Mutating an antibody Fv against a bacterial RNA-binding protein

The target was an RNA-binding protein from Eubacteriales, possibly a single domain of it: MKMELYCPARSLAGHDKNQYFIIVSDEGEYVAMANGTTHRVDDPKRKNKKHIQAGKTPLFTASPTDEEIRNELNAWVKRHGCI

The starting Fv, numbered sequentially along each chain (H: heavy, L: light; unprefixed residues are the target's): VH: EVQLVESGGGLVQPGGSLRLSCAASGYDITFFEMHWVRQAPGKGLEWIGGIDAFNGEKIFSPKFKGRFTISADTSKNTAYLQMNSLRAEDTAVYYCARTGMGNGFAYWGQGTLVTVSS VL: DIQMTQSPSSLSASVGDRVTITCRASSSDVDNYVHWYQQKPGKAPKLLIYSTSNLQSGVPSRFSGSRSGTDFTLTISSLQPEDFATYYCQQYYDTATFGQGTKVEIK

In silico complex, binder last:
Amino acid sequence: MKMELYCPARSLAGHDKNQYFIIVSDEGEYVAMANGTTHRVDDPKRKNKKHIQAGKTPLFTASPTDEEIRNELNAWVKRHGCI
Amino acid sequence: EVQLVESGGGLVQPGGSLRLSCAASGYDITFFEMHWVRQAPGKGLEWIGGIDAFNGEKIFSPKFKGRFTISADTSKNTAYLQMNSLRAEDTAVYYCARTGMGNGFAYWGQGTLVTVSS
Amino acid sequence: DIQMTQSPSSLSASVGDRVTITCRASSSDVDNYVHWYQQKPGKAPKLLIYSTSNLQSGVPSRFSGSRSGTDFTLTISSLQPEDFATYYCQQYYDTATFGQGTKVEIK
């Protein structure tokens, strides 16, 4: 299935289970995804599409920086939360 | 705004059953795990179990496996805790909690009191 | 199951003090999956630190977490009036387990 770029994604399996990312490339059976920290835009994590849950709404309209990814992923996960 | 609201608590007799609800708003429950945690009066936090509503996968504390079950209804954005064969020691405030970044429980409801008494 | 042994069970401290609370995991299988919570009377717990050392959004920087082997530590660098509460550690590798709590009281 073709993935929409810059959507949020949750890892469903492996050492990174329940970590969150931005999809930065659709590579057929796999995606490349970045979190702006341990997996930066210039060295993203490659993951099988069957092991992720992808959101349907892009968080960016163009390729984001690592800083933009960190900020927007935190906001998306937090999404109107109270402290 | 992420909100979790527990409901369904109340007074129940020993041996009885009760179903708690955790209604979620401000996000899609399939994207984060939902967990149940209880706290008896004057005592610490005790984890009961959790569910991943995306795939229906559940995990339980060995203490509660068999008496308590967890479910979710994604169409209502709600998770449930079914408690059976209740005992006096099950008297507690029951919280639902959602994961955040990683496996920490970042969002909590206000809690609902369950009292098991004759 | 992995047990979390939290110490001390209570402590008294003054505003401005450095406070340290420790949890020992019964197994190294927890890896970095240890989290810290603050709870005030009548309120739900609040996540402070997730995955050993990551500060939850909106939590003051005076809170920090660290690890040495199977000993996990929550530190408050300079205690404030609003920090008097009960603190819990939690592991969540496969199943989750809370420590028994540490009550921090004003001296």
């Amino acid at each position: 299935m073709k993935m929409e770029l810059y959507c949020p994604a949750r890892s469903l399996a492996g050492h990174d289970k329940n970590q969150y990312f931005i999809i930065v490339s659709d590579e057929g059976e796999y995606v490349a995804m970045a979190n702006g920290t341990t997996h930066r835009v210039d060295d993203p994590k490659r993951k099988n599409k069957k092991h992720i849950q992808a959101g349907k709404t892009p968080l960016f309209t163009a390729s984001p920086t690592d800083e933009e990814i960190r900020n927007e992923l935190n906001a998306w996960v937090k999404r109107h939360g109270c402290i | 705004e992420v909100q979790l609201v527990e409901s369904g608590g109340g007074l129940v007799q020993p041996g009885g059953s009760l179903r708690l609800s955790c209604a979620a708003s401000g996000y899609d429950i399939t994207f984060f795990e939902m967990h149940w945690v209880r706290q008896a009066p004057g005592k610490g936090l005790e984890w009961i179990g959790g569910i991943d509503a995306f795939n229906g996968e559940k995990i339980f504390s060995p203490k509660f496996k068999g008496r308590f079950t967890i479910s979710a209804d994604t169409s209502k954005n709600t998770a449930y805790l079914q408690m059976n064969s209740l005992r006096a020691e099950d008297t507690a405030v029951y919280y639902c909690a959602r994961t955040g970044m990683g496996n920490g429980f970042a969002y909590w409801g206000q809690g609902t009191l369950v009292t098991v008494s004759s | 199951d992995i047990q979390m042994t939290q110490s001390p069970s209570s402590l008294s401290a003054s505003v401005g003090d450095r406070v340290t609370i420790t949890c020992r995991a019964s197994s190294s299988d927890v890896d970095n999956y240890v989290h810290w919570y603050q709870q005030k009377p009548g309120k739900a717990p609040k996540l402070l630190i997730y995955s050993t050392s990551n500060l939850q959004s909106g939590v003051p920087s005076r809170f920090s977490g660290s690890r040495s082997g199977t000993d996990f530590t929550l530190t408050i660098s300079s205690l404030q009036p609003e920090d008097f509460a009960t603190y819990y550690c939690q592991q969540y590798y496969d199943t989750a387990t809370f420590g028994q709590g540490t009550k921090v009281e004003i001296k």

Every structure and every gain, loss or tie below was computed rather than measured.

The first variant was H:F32G + H:T99I + H:Y107F. H:Phe32 had packed against Tyr20, Trp76 and Val77, H:Thr99 had no steady contact, and H:Tyr107 hydrogen-bonded to the Lys78 backbone. The prediction was an improvement on the starting design, and this became the running best. The binder shifted: H:Gly32 grazed Arg10, H:Ile99 met Asn18, and H:Phe107 lay against Gly81 and Ile83. H:Glu33 gained a salt bridge to Lys17, while H:Thr30 and H:Phe31 lost hydrogen bonds. Removing a ring may have let the new hydrophobic contacts form, though no mutation was isolated.

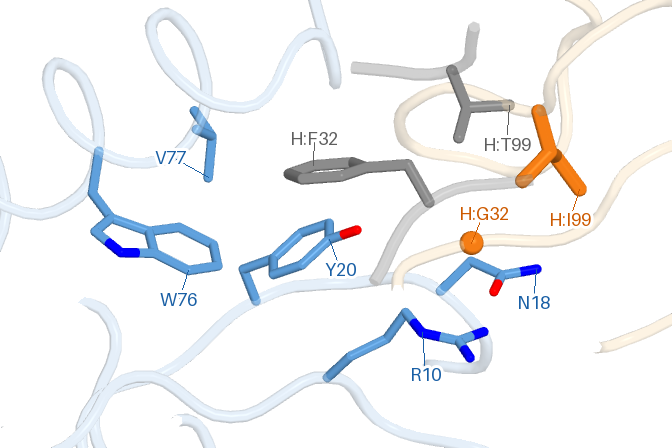
H:F32G and H:T99I near Asn18, Tyr20 and Trp76, with old side chains gray, new ones orange and target residues blue. Only one of the repeated predictions is pictured each time, with dashes for its possible hydrogen bonds; only those that persist from model to model count as bonds in the text.

In H:Y27I + H:F54G + L:Q56N, the replaced H:Phe54 had rested on Leu12 and Gln53, while H:Tyr27 brushed His80 and L:Gln56 brushed Ile83. The complex was predicted to be far looser than with the running best. No reliable pose emerged; losing the ring, the only substantial contact, was the likeliest cause.

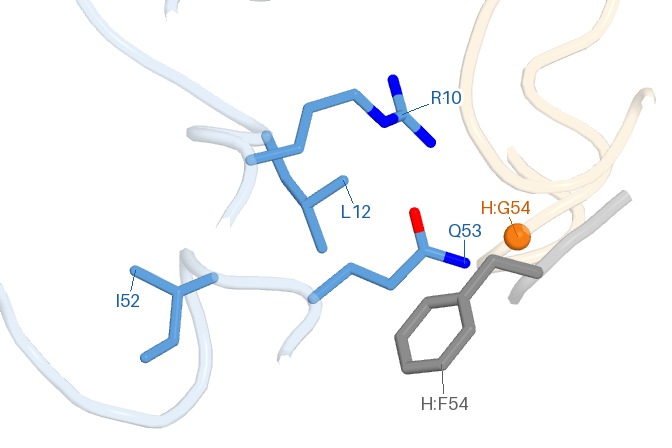
H:F54G beside Leu12 and Gln53.

H:F31V + H:G32D + H:N103W altered a ring packed on Gln53 and Trp76, a glycine near Arg10, and a hydrogen-bond partner of Asn18. Affinity was estimated to be far below that of the running best. The binder could not be placed confidently, and either lost contacts or crowding could have been responsible.

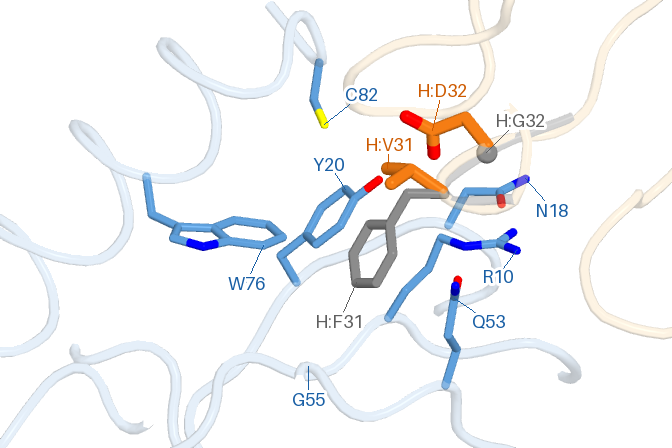
H:F31V and H:G32D overlaid on the earlier pose, near Arg10, Gln53 and Trp76.

H:F54H changed only the ring lying on Leu12 and Gln53. The prediction was essentially no change, and the running best stayed. Histidine packed against Gln53 and hydrogen-bonded to it, perhaps offsetting the lost Leu12 contact.

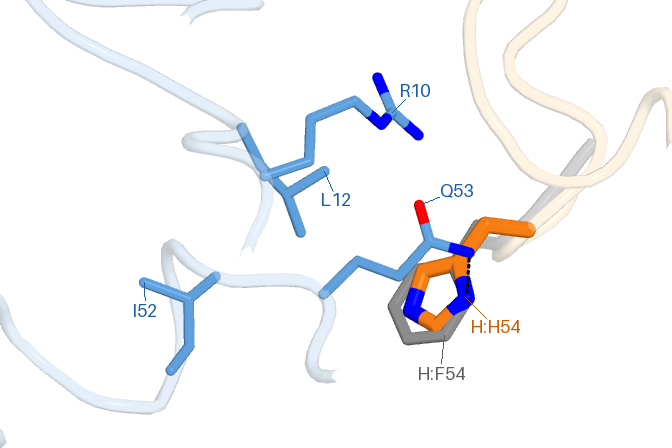
H:F54H beside Leu12 and Gln53.

Next came H:T30S + H:N55F + H:R98S. The H:Thr30 backbone had bonded to Gln53, H:Asn55 skimmed Leu12, and H:Arg98 touched Cys82 and bonded to the backbones of His80 and Gly81. The modelled complex was much looser than with the running best. Its pose was uncertain; serine was probably too short to replace arginine, though the other mutations may have contributed.

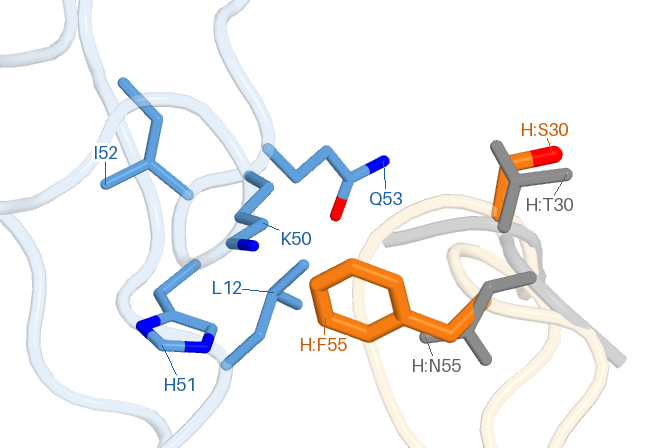
H:N55F and H:T30S overlaid on the earlier pose, near Leu12 and Gln53.

H:F54L put an aliphatic side chain in place of the ring against Leu12 and Gln53. Estimated affinity fell far below that of the running best, with no dependable pose. Since histidine had been tolerated, this site seemed to need a flat ring more than hydrophobicity alone.

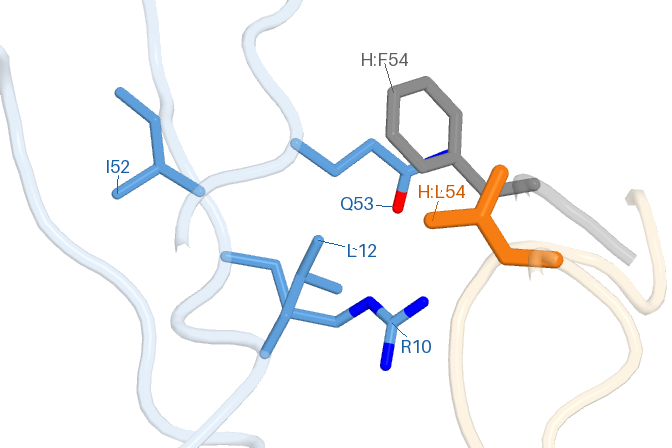
H:F54L beside Leu12 and Gln53.

In H:F31K + H:M101F + L:Y93D, H:Phe31 had contacted Gln53 and Trp76, and L:Tyr93 nothing consistently. H:Met101 had packed on Tyr20, Val77 and Ile83, with a backbone bond to Cys82. A large regression from the running best was predicted, without a settled pose. A charge beside Trp76, or a rigid ring replacing flexible methionine, may have fitted poorly.

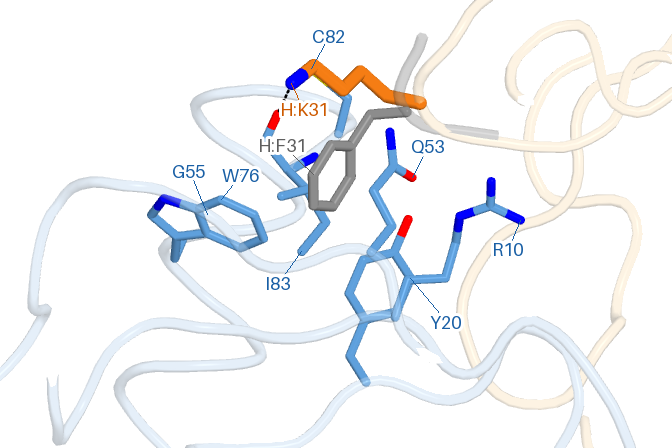
H:F31K near Arg10, Gln53 and Trp76.

H:E33V + H:F54E + H:F107Y changed the salt-bridge partner of Lys17, the ring on Leu12 and Gln53, and the ring on Gly81 and Ile83. The complex was expected to be far looser than with the running best. No pose was trustworthy, plausibly because a charge pair and an aromatic contact disappeared together.

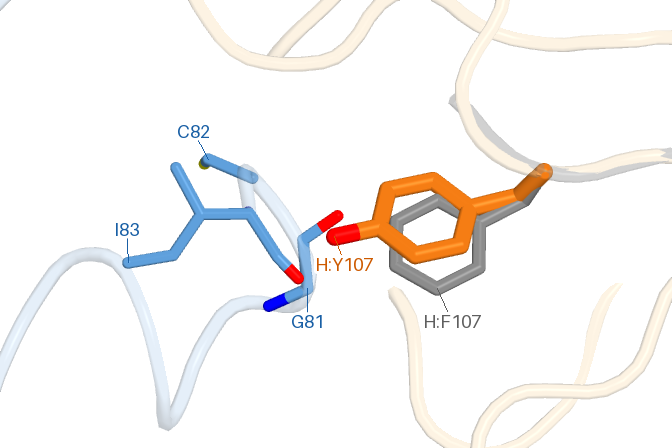
H:F107Y overlaid on the earlier pose, near Gly81 and Ile83.

H:G32D + L:Q56D + L:Y93V involved residues that had done little: the first grazed Arg10, the second grazed Ile83, and the third had no stable partner. Affinity was estimated to be much lower than that of the running best, and the pose was unresolved. Lost contacts hardly explained this, but both variants with H:Asp32 fared badly, suggesting little room for a carboxylate there.

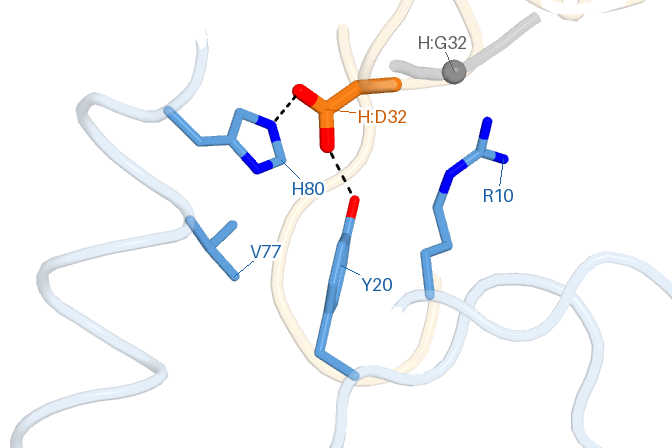
H:G32D near Arg10 and Tyr20.

H:D52F replaced the aspartate that formed a salt bridge with Arg10. The prediction was a severe regression from the running best, with no credible pose. As a lone mutation, it suggested that Arg10 needed its acidic partner, although the ring's bulk may also have hurt.

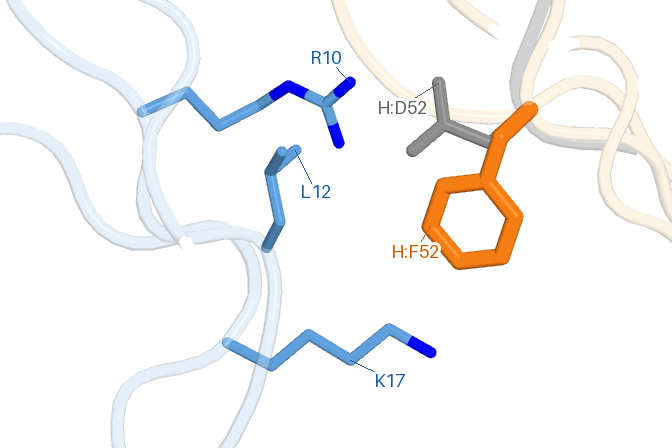
H:D52F overlaid on the earlier pose, near Arg10 and Lys17.

In H:Y27T + H:F31M + L:S57A, H:Tyr27 had only brushed His80, H:Phe31 packed on Gln53 and Trp76, and L:Ser57 had no lasting contact. The complex was predicted to be tighter, making this the running best. H:Thr27 hydrogen-bonded to the His80 and Gly81 backbones, which H:Arg98 released. H:Met31 packed against Trp76, His80 and Cys82 and made backbone bonds to Arg10 and Tyr20. H:Met101 lost its bond to Cys82, and L:Ala57 remained uninvolved. A short hydroxyl and a flexible hydrophobic chain may together have suited the target's C-terminal end.

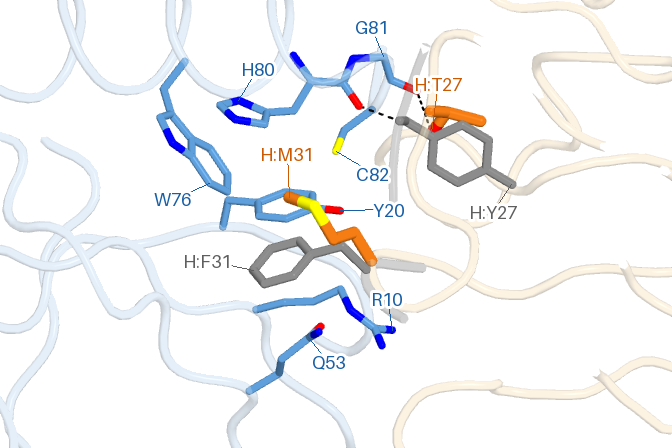
H:F31M and H:Y27T near Trp76, His80, Gly81 and Cys82.

H:N55K + H:R98K + L:Y33G changed two marginal residues, H:Asn55 near Leu12 and H:Arg98 near Gly81 and Cys82, along with a tyrosine that packed on and hydrogen-bonded to His15. Estimated affinity exceeded that of the running best, and the variant took its place. H:Lys55 packed on Leu12, H:Lys98 grazed Gly81, and L:Gly33 made no steady contact. L:Tyr92 and L:Tyr93 gained hydrogen bonds to Lys17 and His15 respectively, while H:Met31 lost its backbone bonds. Removing the tyrosine perhaps let the light chain resettle.

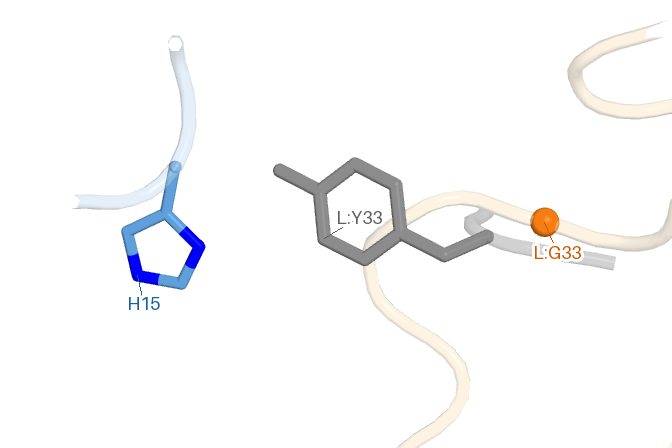
L:Y33G beside His15.

In H:I99H + H:G100L + H:F107M, the outgoing isoleucine had packed on Asn18, the glycine skimmed Cys82, and the phenylalanine covered Gly81 and Ile83. A large regression from the running best was predicted, with no convincing pose. These changes may have reshaped CDR-H3, where glycine permits conformations that leucine resists.

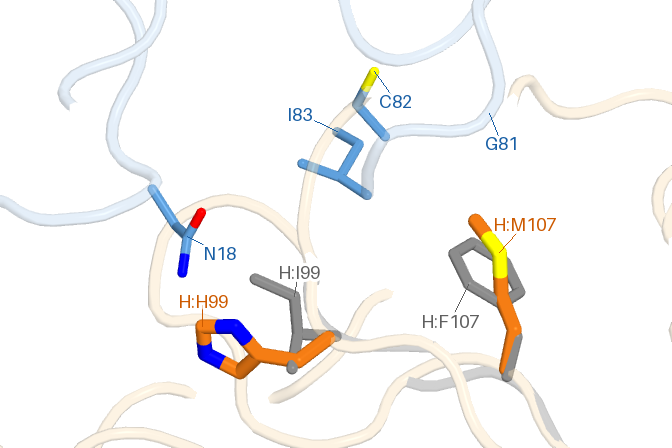
H:F107M and H:I99H overlaid on the earlier pose, near Asn18, Gly81 and Ile83.

H:D52W + H:F54H + H:K55L replaced the partner of Arg10, the ring on Leu12 and Gln53, and the lysine on Leu12. The modelled complex was far looser than with the running best and lacked a reliable pose. H:F54H had earlier been neutral, so suspicion fell mainly on another aromatic displacing H:Asp52.

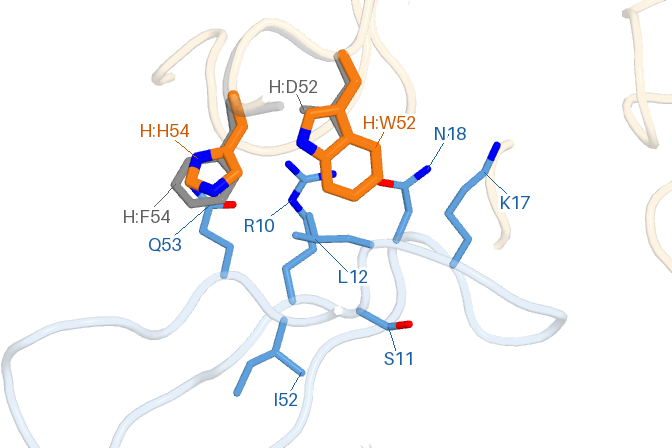
H:D52W and H:F54H overlaid on the earlier pose, near Arg10, Leu12 and Gln53.

H:K55N restored asparagine where lysine had packed on Leu12. Affinity was estimated to be higher, and this became the running best. H:Asn55 only grazed Leu12, and L:Tyr92 and L:Tyr93 lost their hydrogen bonds, so the contacts did not explain the gain. It did suggest that the earlier advance had come from H:R98K, L:Y33G or both.

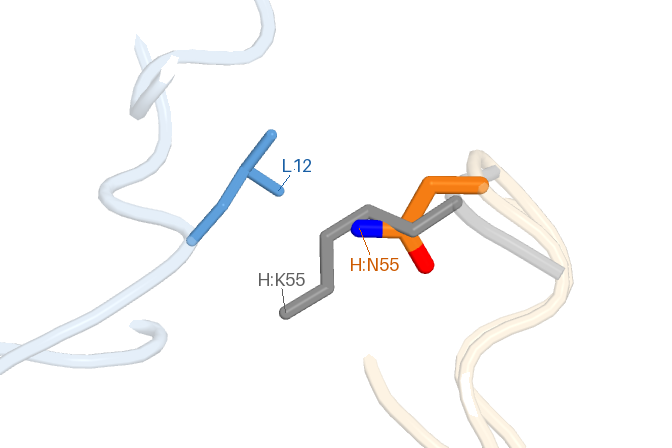
H:K55N beside Leu12.

H:M31F + H:G32F + H:I99D changed the methionine on Trp76, His80 and Cys82, the glycine lightly touching Arg10, Asn18 and Tyr20, and the isoleucine on Asn18. The prediction was a steep regression from the running best, with no secure pose. Both rings had been present at the start, but may no longer have fitted the shifted binder; the new charge was another suspect.

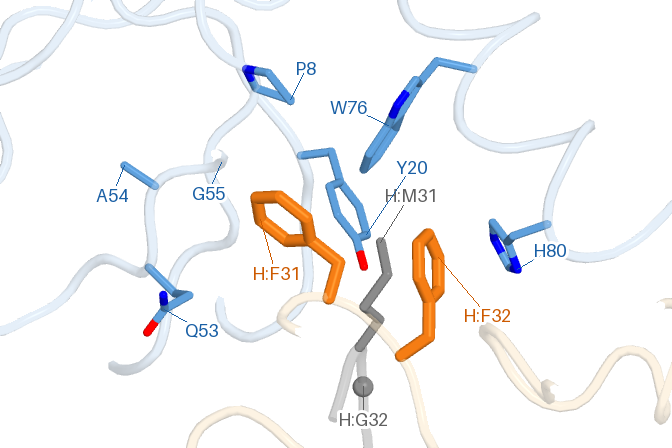
H:M31F and H:G32F near Tyr20, Gln53 and Trp76.

The overall best carried H:Y27T + H:F31M + H:F32G + H:R98K + H:T99I + H:Y107F + L:Y33G + L:S57A. It was predicted to bind far better than the starting design, with moderate confidence in its interface.

Its sequence was: VH: EVQLVESGGGLVQPGGSLRLSCAASGTDITMGEMHWVRQAPGKGLEWIGGIDAFNGEKIFSPKFKGRFTISADTSKNTAYLQMNSLRAEDTAVYYCAKIGMGNGFAFWGQGTLVTVSS VL: DIQMTQSPSSLSASVGDRVTITCRASSSDVDNGVHWYQQKPGKAPKLLIYSTSNLQAGVPSRFSGSRSGTDFTLTISSLQPEDFATYYCQQYYDTATFGQGTKVEIK

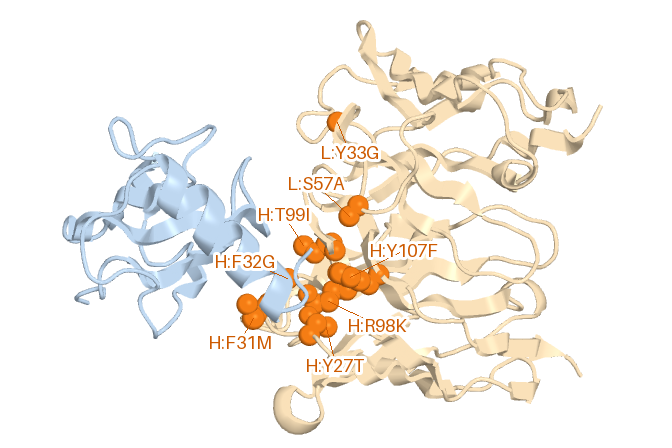
The final complex, with the target pale blue, the binder pale orange and side chains differing from the start as orange spheres.

The predictions favored an interface carried mostly by the heavy chain. Single mutations gave the clearest support to aspartate at H:52, facing Arg10, and a flat ring at H:54, against Gln53 and Leu12, and preferred asparagine over lysine at H:55. Polar contacts also ran from H:Glu33 and H:Asn103 to Lys17 and Asn18, from the H:Thr30 backbone to Arg10 and Gln53, and from L:Asp31 to His15.

On evidence from combined mutations, the target's C-terminal end favored a small hydrogen-bonding residue at H:27 and hydrophobic packing from H:Met31, H:Met101 and H:Phe107, with glycine at H:32 and isoleucine at H:99 beside Asn18. The predictions argued against aromatics at H:52 and non-aromatic residues at H:54 and, less certainly, against charges at H:31, H:32 or H:99 and added bulk at H:32 or in CDR-H3.